Mutating a nanobody against a DUF483 protein

The target, a DUF483 domain-containing protein from the Methanomada group, or possibly one domain of it: MNAVESMEEIFKRIIVARNGKSNLNFIGVHIENMDDEIYNYILSRLIRQIDIVKKYNPKVRPAIDPMVSSELGVYSGLDFPEEYGALMGYPKCCIESFKSARFGIDNEHLKEAEEIKKEIKNDILENNKDVKEKVAIIMPSGFIPCSLKCKKAWERNLISIVSYKEYSLIQDLEAELFKELPHFHGAYNEYYEKILLL

The starting binder, a nanobody of 118 residues: QVQLVESGGGLVQPGGSLRLSCVDSRSSSSMVLYNWYRQAPGKERELVAALLRDYVIYYADSVKGRFTISRDNAKNTVYLQMRDLKPEDTAVYYCNLNDLERGKSSPWGQGTQVTVSS

Computed backbone of the complex, before any changes:
Amino acid sequence: MNAVESMEEIFKRIIVARNGKSNLNFIGVHIENMDDEIYNYILSRLIRQIDIVKKYNPKVRPAIDPMVSSELGVYSGLDFPEEYGALMGYPKCCIESFKSARFGIDNEHLKEAEEIKKEIKNDILENNKDVKEKVAIIMPSGFIPCSLKCKKAWERNLISIVSYKEYSLIQDLEAELFKELPHFHGAYNEYYEKILLL
Amino acid sequence: QVQLVESGGGLVQPGGSLRLSCVDSRSSSSMVLYNWYRQAPGKERELVAALLRDYVIYYADSVKGRFTISRDNAKNTVYLQMRDLKPEDTAVYYCNLNDLERGKSSPWGQGTQVTVSS
Repeated sequence: MNAVESMEEIFKRIIVARNGKSNLNFIGVHIENMDDEIYNYILSRLIRQIDIVKKYNPKVRPAIDPMVSSELGVYSGLDFPEEYGALMGYPKCCIESFKSARFGIDNEHLKEAEEIKKEIKNDILENNKDVKEKVAIIMPSGFIPCSLKCKKAWERNLISIVSYKEYSLIQDLEAELFKELPHFHGAYNEYYEKILLL
Repeated sequence: QVQLVESGGGLVQPGGSLRLSCVDSRSSSSMVLYNWYRQAPGKERELVAALLRDYVIYYADSVKGRFTISRDNAKNTVYLQMRDLKPEDTAVYYCNLNDLERGKSSPWGQGTQVTVSS
């Protein structure tokens, strides 16, 4: 599922929840009972975000709009990690890891990143590959995987390694999102977690 | 104020077909989510199909493969093509929209009755 399709599925899940058809007992009830004006507002922001993402077609989808996440009542996913993770399309293993108080990129993730850096450096030296082909690990901001090597997260395109060109495209996407969809959660233009590999 | 008018209902035998129409008498933007709902006697209104622009967002499991939502932009009309109708499809059918630019939903119309009976 590409970045645009992933976000469209989230859009669909919100509509399903609004109409009482979801398996989301807490977040689903919140969406079902949400004021109509607020509901239409989050749909508006999310579809506008999707339209911008379509222009860039990134390898990994950005974090969902902060105003949308805030109105869902699960800004960090701390209150209802199972339901928030299901809504966002996160693997069960990553949700379970988050539930065990892994609320951010930690030393285990950084150790995995160093292993990946070493493998890439060896591959470049041995196979004469372009250093600009693997410059960063990219994830949606706020997604905390059980491991940077999680097979399910990679299969779902929630983690990827990007080239210099792809990294630059992601920075341009973030800048457009910040400009066109401003929010009050600080001066953030970061929709991605970025771990540099060089 | 958005004014939507449903039409095309009627009495039909099981296995029959009907096409419902929903005319948006006011100009609408490309930022509109079109919905068909139905309400059977004694039941809550349920979402049947949803269309964003020319992309189908949703079909209820009970109608997948039998119903098709579509839009004719030139006529400002949203359709629900219903095929292989069953007695369980008997309901009043309503269209509405979410105007995502304005953040508002259209009011409910009178609906159009669909009756599937032998």

The site was largely helical. Target F11, I15, V16, L43 and I47 offered hydrophobic surface, which the binder met with M31 and L33 from CDR1, L52, I57 and Y58 from CDR2, and L100 from CDR3. CDR3 also hydrogen-bonded to target D36, N40 and S44, while binder R53 formed a salt bridge with target D51. Even the framework took part: binder Y37 and L47 met target N19, and binder E46 paired with target K21.

Residue numbers run sequentially along each chain, with no antibody numbering scheme, and every mutation was in the binder. All the structures and rankings came from computer prediction, and none from an experiment.

1. We began in CDR1 with L33→F, and the candidate ranked worse than the start. Leucine had rested against target I15. Phenylalanine kept that contact and reached target F11 and L43 too, but over in CDR3, binder G103 lost its backbone hydrogen bond to target N40. The larger ring may have shifted how the binder sat, at a cost that the extra packing did not repay.

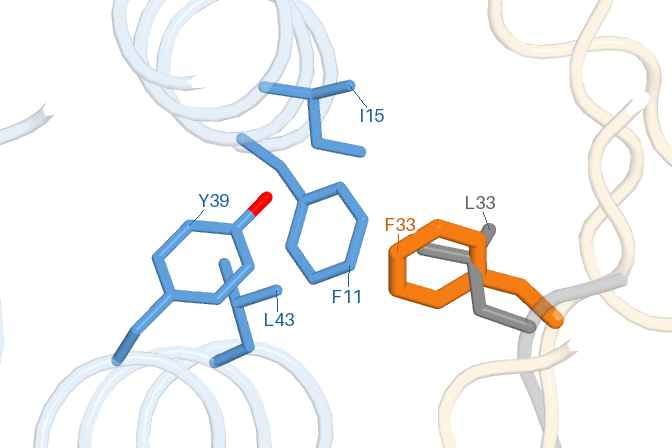
Binder L33→F, with the old side chain in gray, the new one in orange, and target F11, I15, Y39 and L43 in blue. Throughout, dashed lines are the polar contacts of just the one model drawn; only those that persist from model to model count as bonds in the text.

2. In CDR2, L52→D ranked far worse. Leucine had packed against target I47, whereas the aspartate candidate could not be placed reliably on the target at all. A likely reason was the cost of pulling a charged group out of water and setting it beside a hydrocarbon side chain.

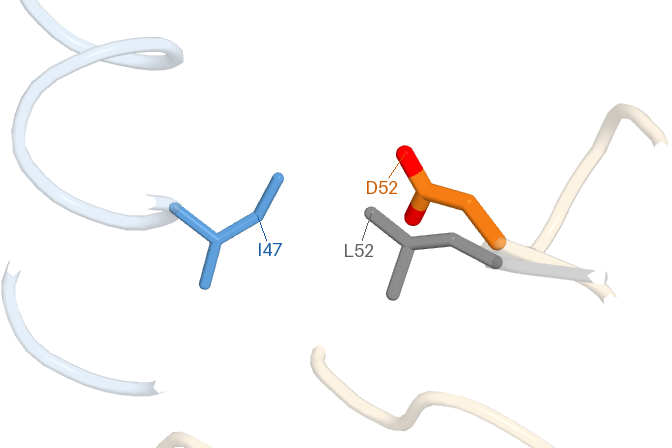
Binder L52→D beside target I47.

3. Further along that loop, Y58→G also gave a far worse ranking. The tyrosine had covered target V16, and without it the prediction settled on no trustworthy arrangement. Glycine both removes a side chain and loosens the backbone, so either effect could have been responsible.

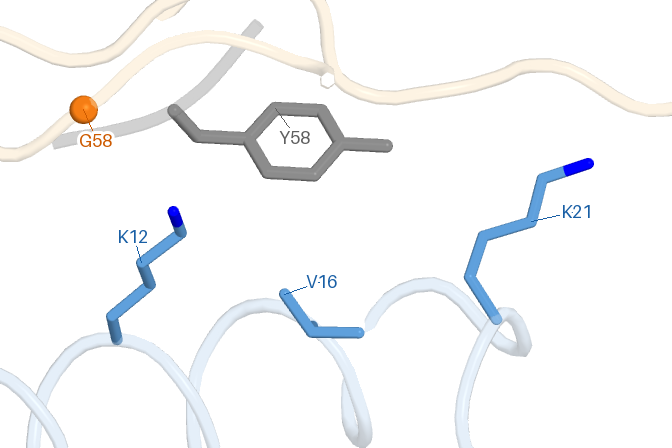
Binder Y58→G with target K12, V16 and K21.

4. Turning to CDR3, L100→E ranked far worse than the start. Leucine had lain against target L43 and S44, with a backbone hydrogen bond to S44. The new complex was too uncertain for its contacts to be read, but a carboxylate was plausibly a poor match for this partly hydrophobic stretch of helix.

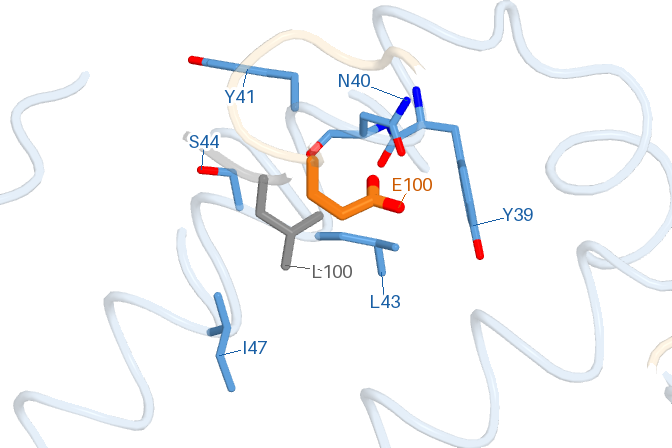
Binder L100→E laid onto the earlier design's pose, with target residues including N40, L43, S44 and I47.

5. At the same position, L100→T ranked better and became the best design so far. Threonine still touched target L43 and S44, although the backbone hydrogen bond to S44 disappeared, as did the one from binder G103 to target N40. The contacts therefore did not explain the gain. Perhaps a compact side chain with both a methyl and a hydroxyl suited a spot where nonpolar and polar surface met.

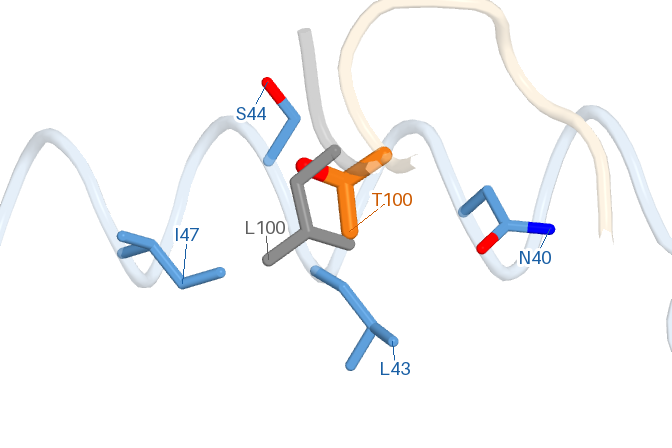
Binder L100→T among target N40, L43, S44 and I47.

6. With T100 carried forward, S105→V in CDR3 ranked far worse. Serine had hydrogen-bonded to target D36 and N40, and had a backbone hydrogen bond to D36 as well. Valine merely leaned on D36. Having no hydroxyl, it presumably crowded these polar groups while offering them no partner.

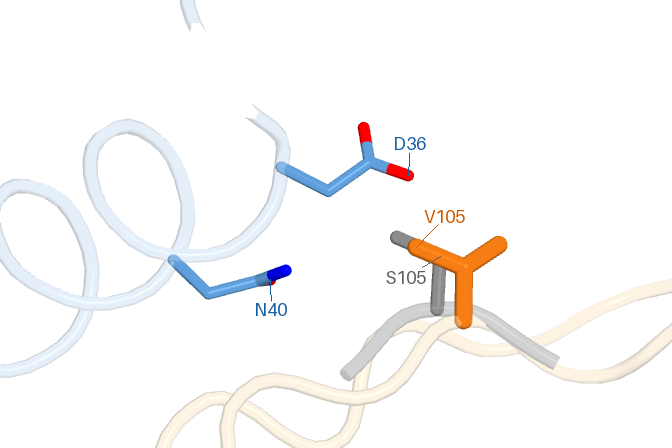
Binder S105→V facing target D36 and N40.

7. Back in CDR2, Y55→T left the ranking about level, so the tyrosine stayed. It had packed against target E8 and hydrogen-bonded to it, while the shorter threonine made no consistent contact with the target. That interaction apparently contributed little, as can happen when water serves a polar group equally well.

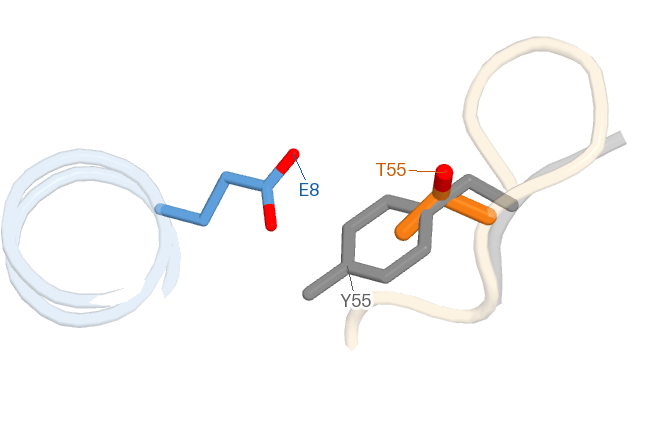
Binder Y55→T near target E8.

8. The CDR1 mutation L33→S ranked far worse. Where leucine had met target I15, serine left the binder without a dependable placement. A small polar side chain probably could not supply the hydrophobic cover needed there.

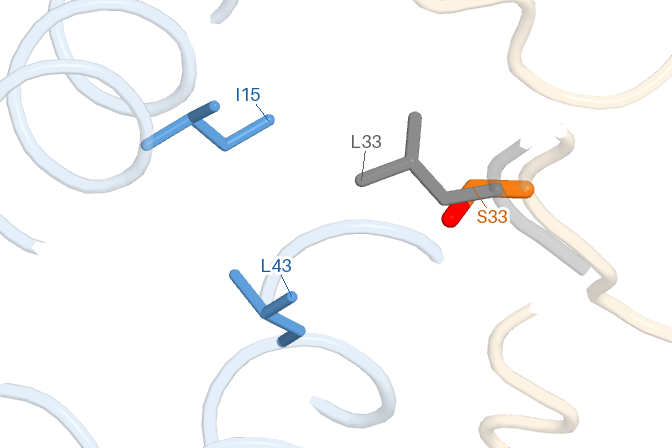
Binder L33→S with target I15 and L43.

9. With G103→L in CDR3, the candidate ranked better, and the mutation was kept alongside T100. Glycine had only grazed target D36, E37 and N40, whereas leucine settled against E37, N40 and Y41. Binder T100 also gained a backbone hydrogen bond to target S44, while binder M31 lost touch with that serine. The leucine seemed to fill unused space along the helix, where even polar residues have carbon atoms to pack against.

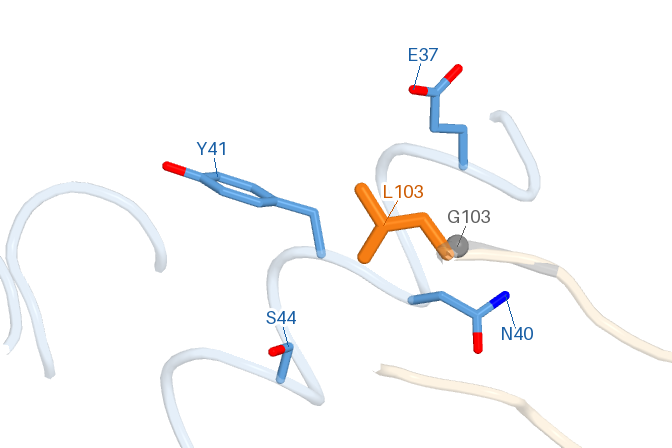
Binder G103→L alongside target E37, N40, Y41 and S44.

10. On that new background, S105→T ranked about the same and was not adopted. Threonine reproduced serine's hydrogen bonds to target D36 and N40, including the backbone bond to D36. Recall that valine, with nearly the same shape, had fared far worse. The comparison pointed to the hydroxyl as the feature that mattered.

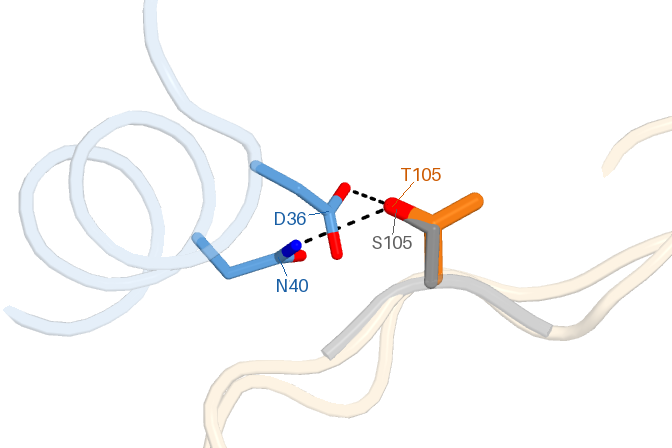
Binder S105→T with target D36 and N40.

11. Next came T100→V, which ranked far worse than the best design so far. Valine retained the packing against target L43 and S44 and added I47, but the backbone hydrogen bond to S44 went, along with binder M31's contact with target R48. The missing bond could hardly be the whole story, since threonine had first ranked better without it. Possibly a short, branched residue needed a hydroxyl to sit well here, while the longer leucine had managed in another way.

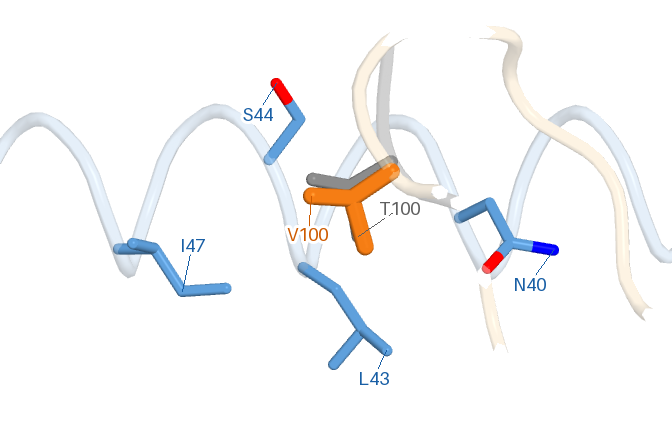
Binder T100→V against target N40, L43, S44 and I47.

12. A far worse ranking followed L52→Y in CDR2. By this stage leucine touched both F11 and I47 on the target. Tyrosine held only I47, and binder M31 lost its contact with target R48. Either the ring's bulk or its hydroxyl might have been at fault, and this candidate alone could not separate them.

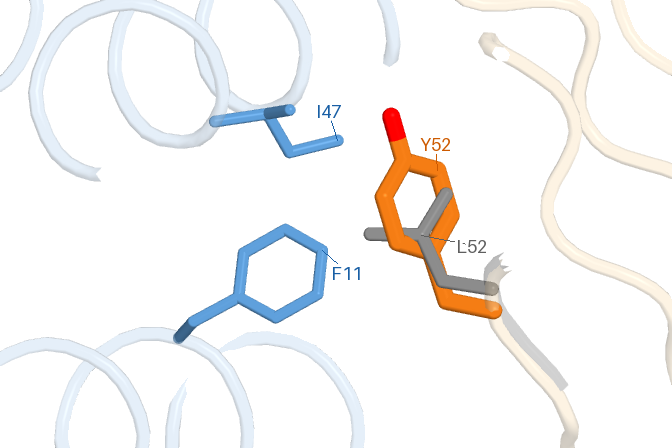
Binder L52→Y with target F11 and I47.

13. Exchanging that leucine for its isomer, L52→I, ranked worse. Isoleucine stayed on target I47 but let go of F11. Binder I57 picked up target E8 and I15, and binder R53 was no longer close to the like charge of target K54, yet these changes did not compensate. Branching nearer the backbone may have left the side chain the wrong shape to span F11 and I47.

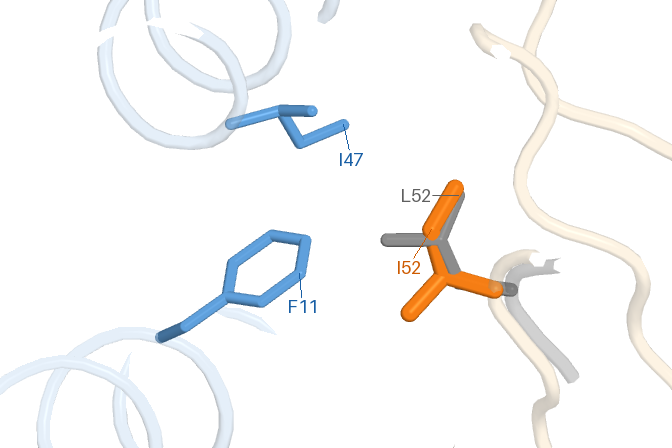
Binder L52→I beside target F11 and I47.

14. In CDR3, L103→N ranked worse as well. Asparagine touched target E37, N40 and Y41 just as leucine had, though binder L52 lost its contact with target F11. Having the same neighbours did not guarantee the same benefit: an amide is costlier to remove from water, and leucine probably made the better partner for the Y41 ring.

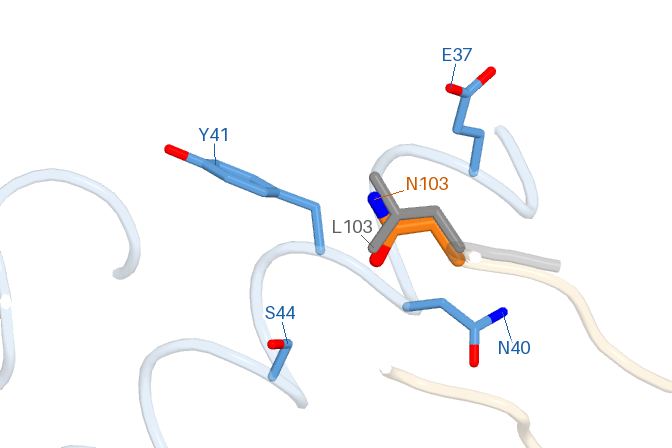
Binder L103→N with target E37, N40, Y41 and S44.

15. The candidate carrying L52→N ranked far worse. This time the contact with target F11 survived and the one with I47 was lost, while binder Y58 gained a contact with target K12. Asparagine branches much as leucine does, so its polarity was the likelier problem, in keeping with the aspartate result.

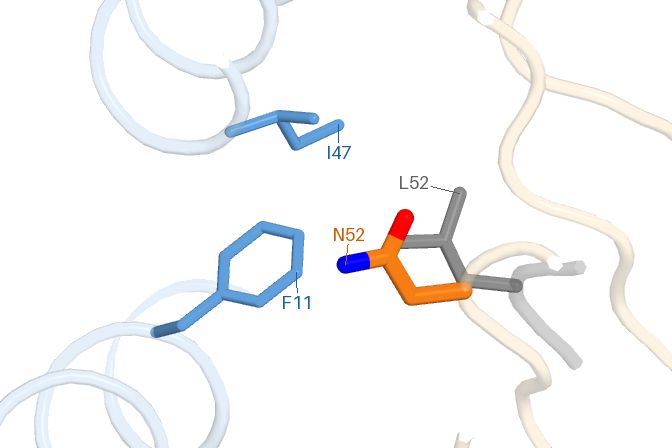
Binder L52→N near target F11 and I47.

16. One residue along, the charge reversal R53→E ranked far worse. Arginine had formed a salt bridge with target D51 despite lying near the positive target K54. Glutamate gave up that bridge and only brushed K54. Packing shifted elsewhere too: binder L33 gained target F11, but binder M31, T100 and L103 lost target R48, L43 and E37, respectively. The pairing with D51 appeared to matter more than any repulsion from K54.

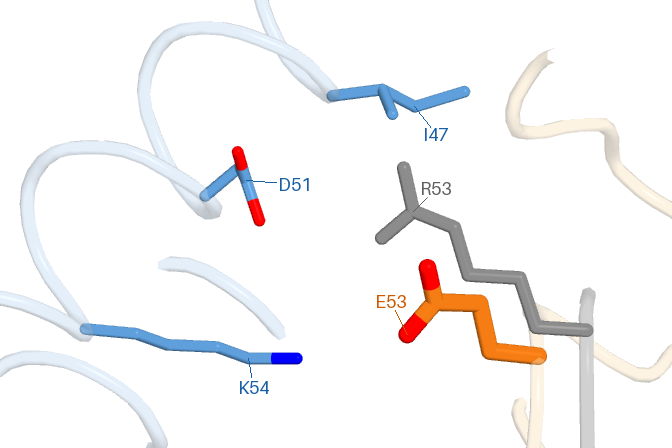
Binder R53→E with target I47, D51 and K54.

17. With L52→F, the ranking was essentially unchanged, and leucine remained in place. Like leucine, phenylalanine spanned target F11 and I47. Binder I57 gained target I15 and binder T100 gained target I47, while binder N98 lost target L43. So there was room for a ring, which suggested that tyrosine's trouble had come from its hydroxyl.

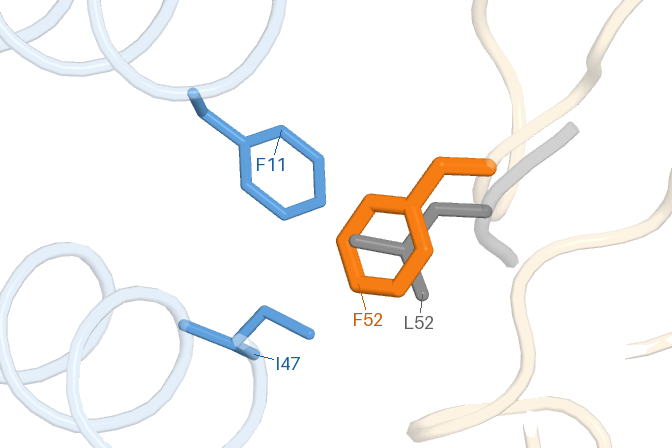
Binder L52→F alongside target F11 and I47.

18. In CDR1, L33→I ranked better and was kept. The residue's contact moved from target I15 to F11, and binder I57 took up the packing against I15. Binder N98 lost its hydrogen bond to target N40. Isoleucine's shape may have let CDR1 and CDR2 share the hydrophobic surface more snugly, enough to outweigh that loss.

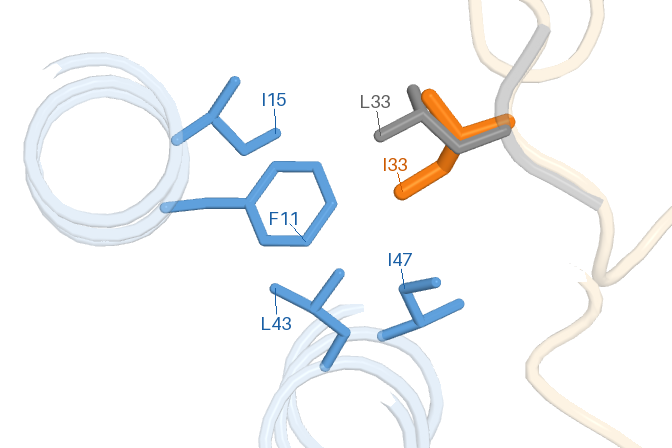
Binder L33→I among target F11, I15, L43 and I47.

The best design overall combined L33→I, L100→T and G103→L. It ranked far better than the start, and its interface was predicted with confidence.

Its sequence was: QVQLVESGGGLVQPGGSLRLSCVDSRSSSSMVIYNWYRQAPGKERELVAALLRDYVIYYADSVKGRFTISRDNAKNTVYLQMRDLKPEDTAVYYCNLNDTERLKSSPWGQGTQVTVSS

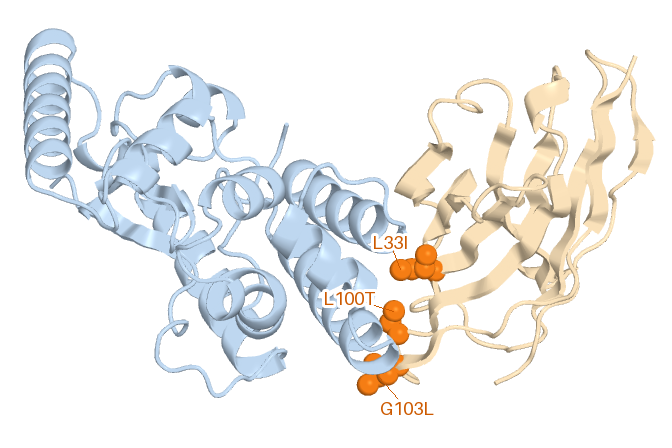
The whole final complex, with the target in pale blue, the binder in pale orange, and the side chains changed by L33→I, L100→T and G103→L as orange spheres.

So what did this target want from a binder? Around target F11, I15 and I47, the predictions favored hydrophobic side chains of particular shapes. Binder position 33 did best with isoleucine, followed by leucine, and fared poorly with phenylalanine or, especially, serine. Position 52 called for leucine or phenylalanine, which spanned target F11 and I47. Isoleucine fell short there, and polar or charged groups were the main things to avoid. Nearby, the predictions favored keeping binder Y58 over target V16 and the positive R53 opposite target D51, though each was tested against just one drastic replacement. Binder Y55 appeared more forgiving.

Along the target helix from D36 to S44, the predictions favored a mixed CDR3 surface: threonine at binder position 100, avoiding valine and glutamate; leucine at 103, against target E37, N40 and Y41; and a small hydroxyl-bearing residue, serine or threonine, at 105 for target D36 and N40. The framework contacts with target N19 and K21 persisted but were never tested. Extra contacts alone did not ensure better predicted binding, which seemed to depend on matching both the shape and the polarity of each patch.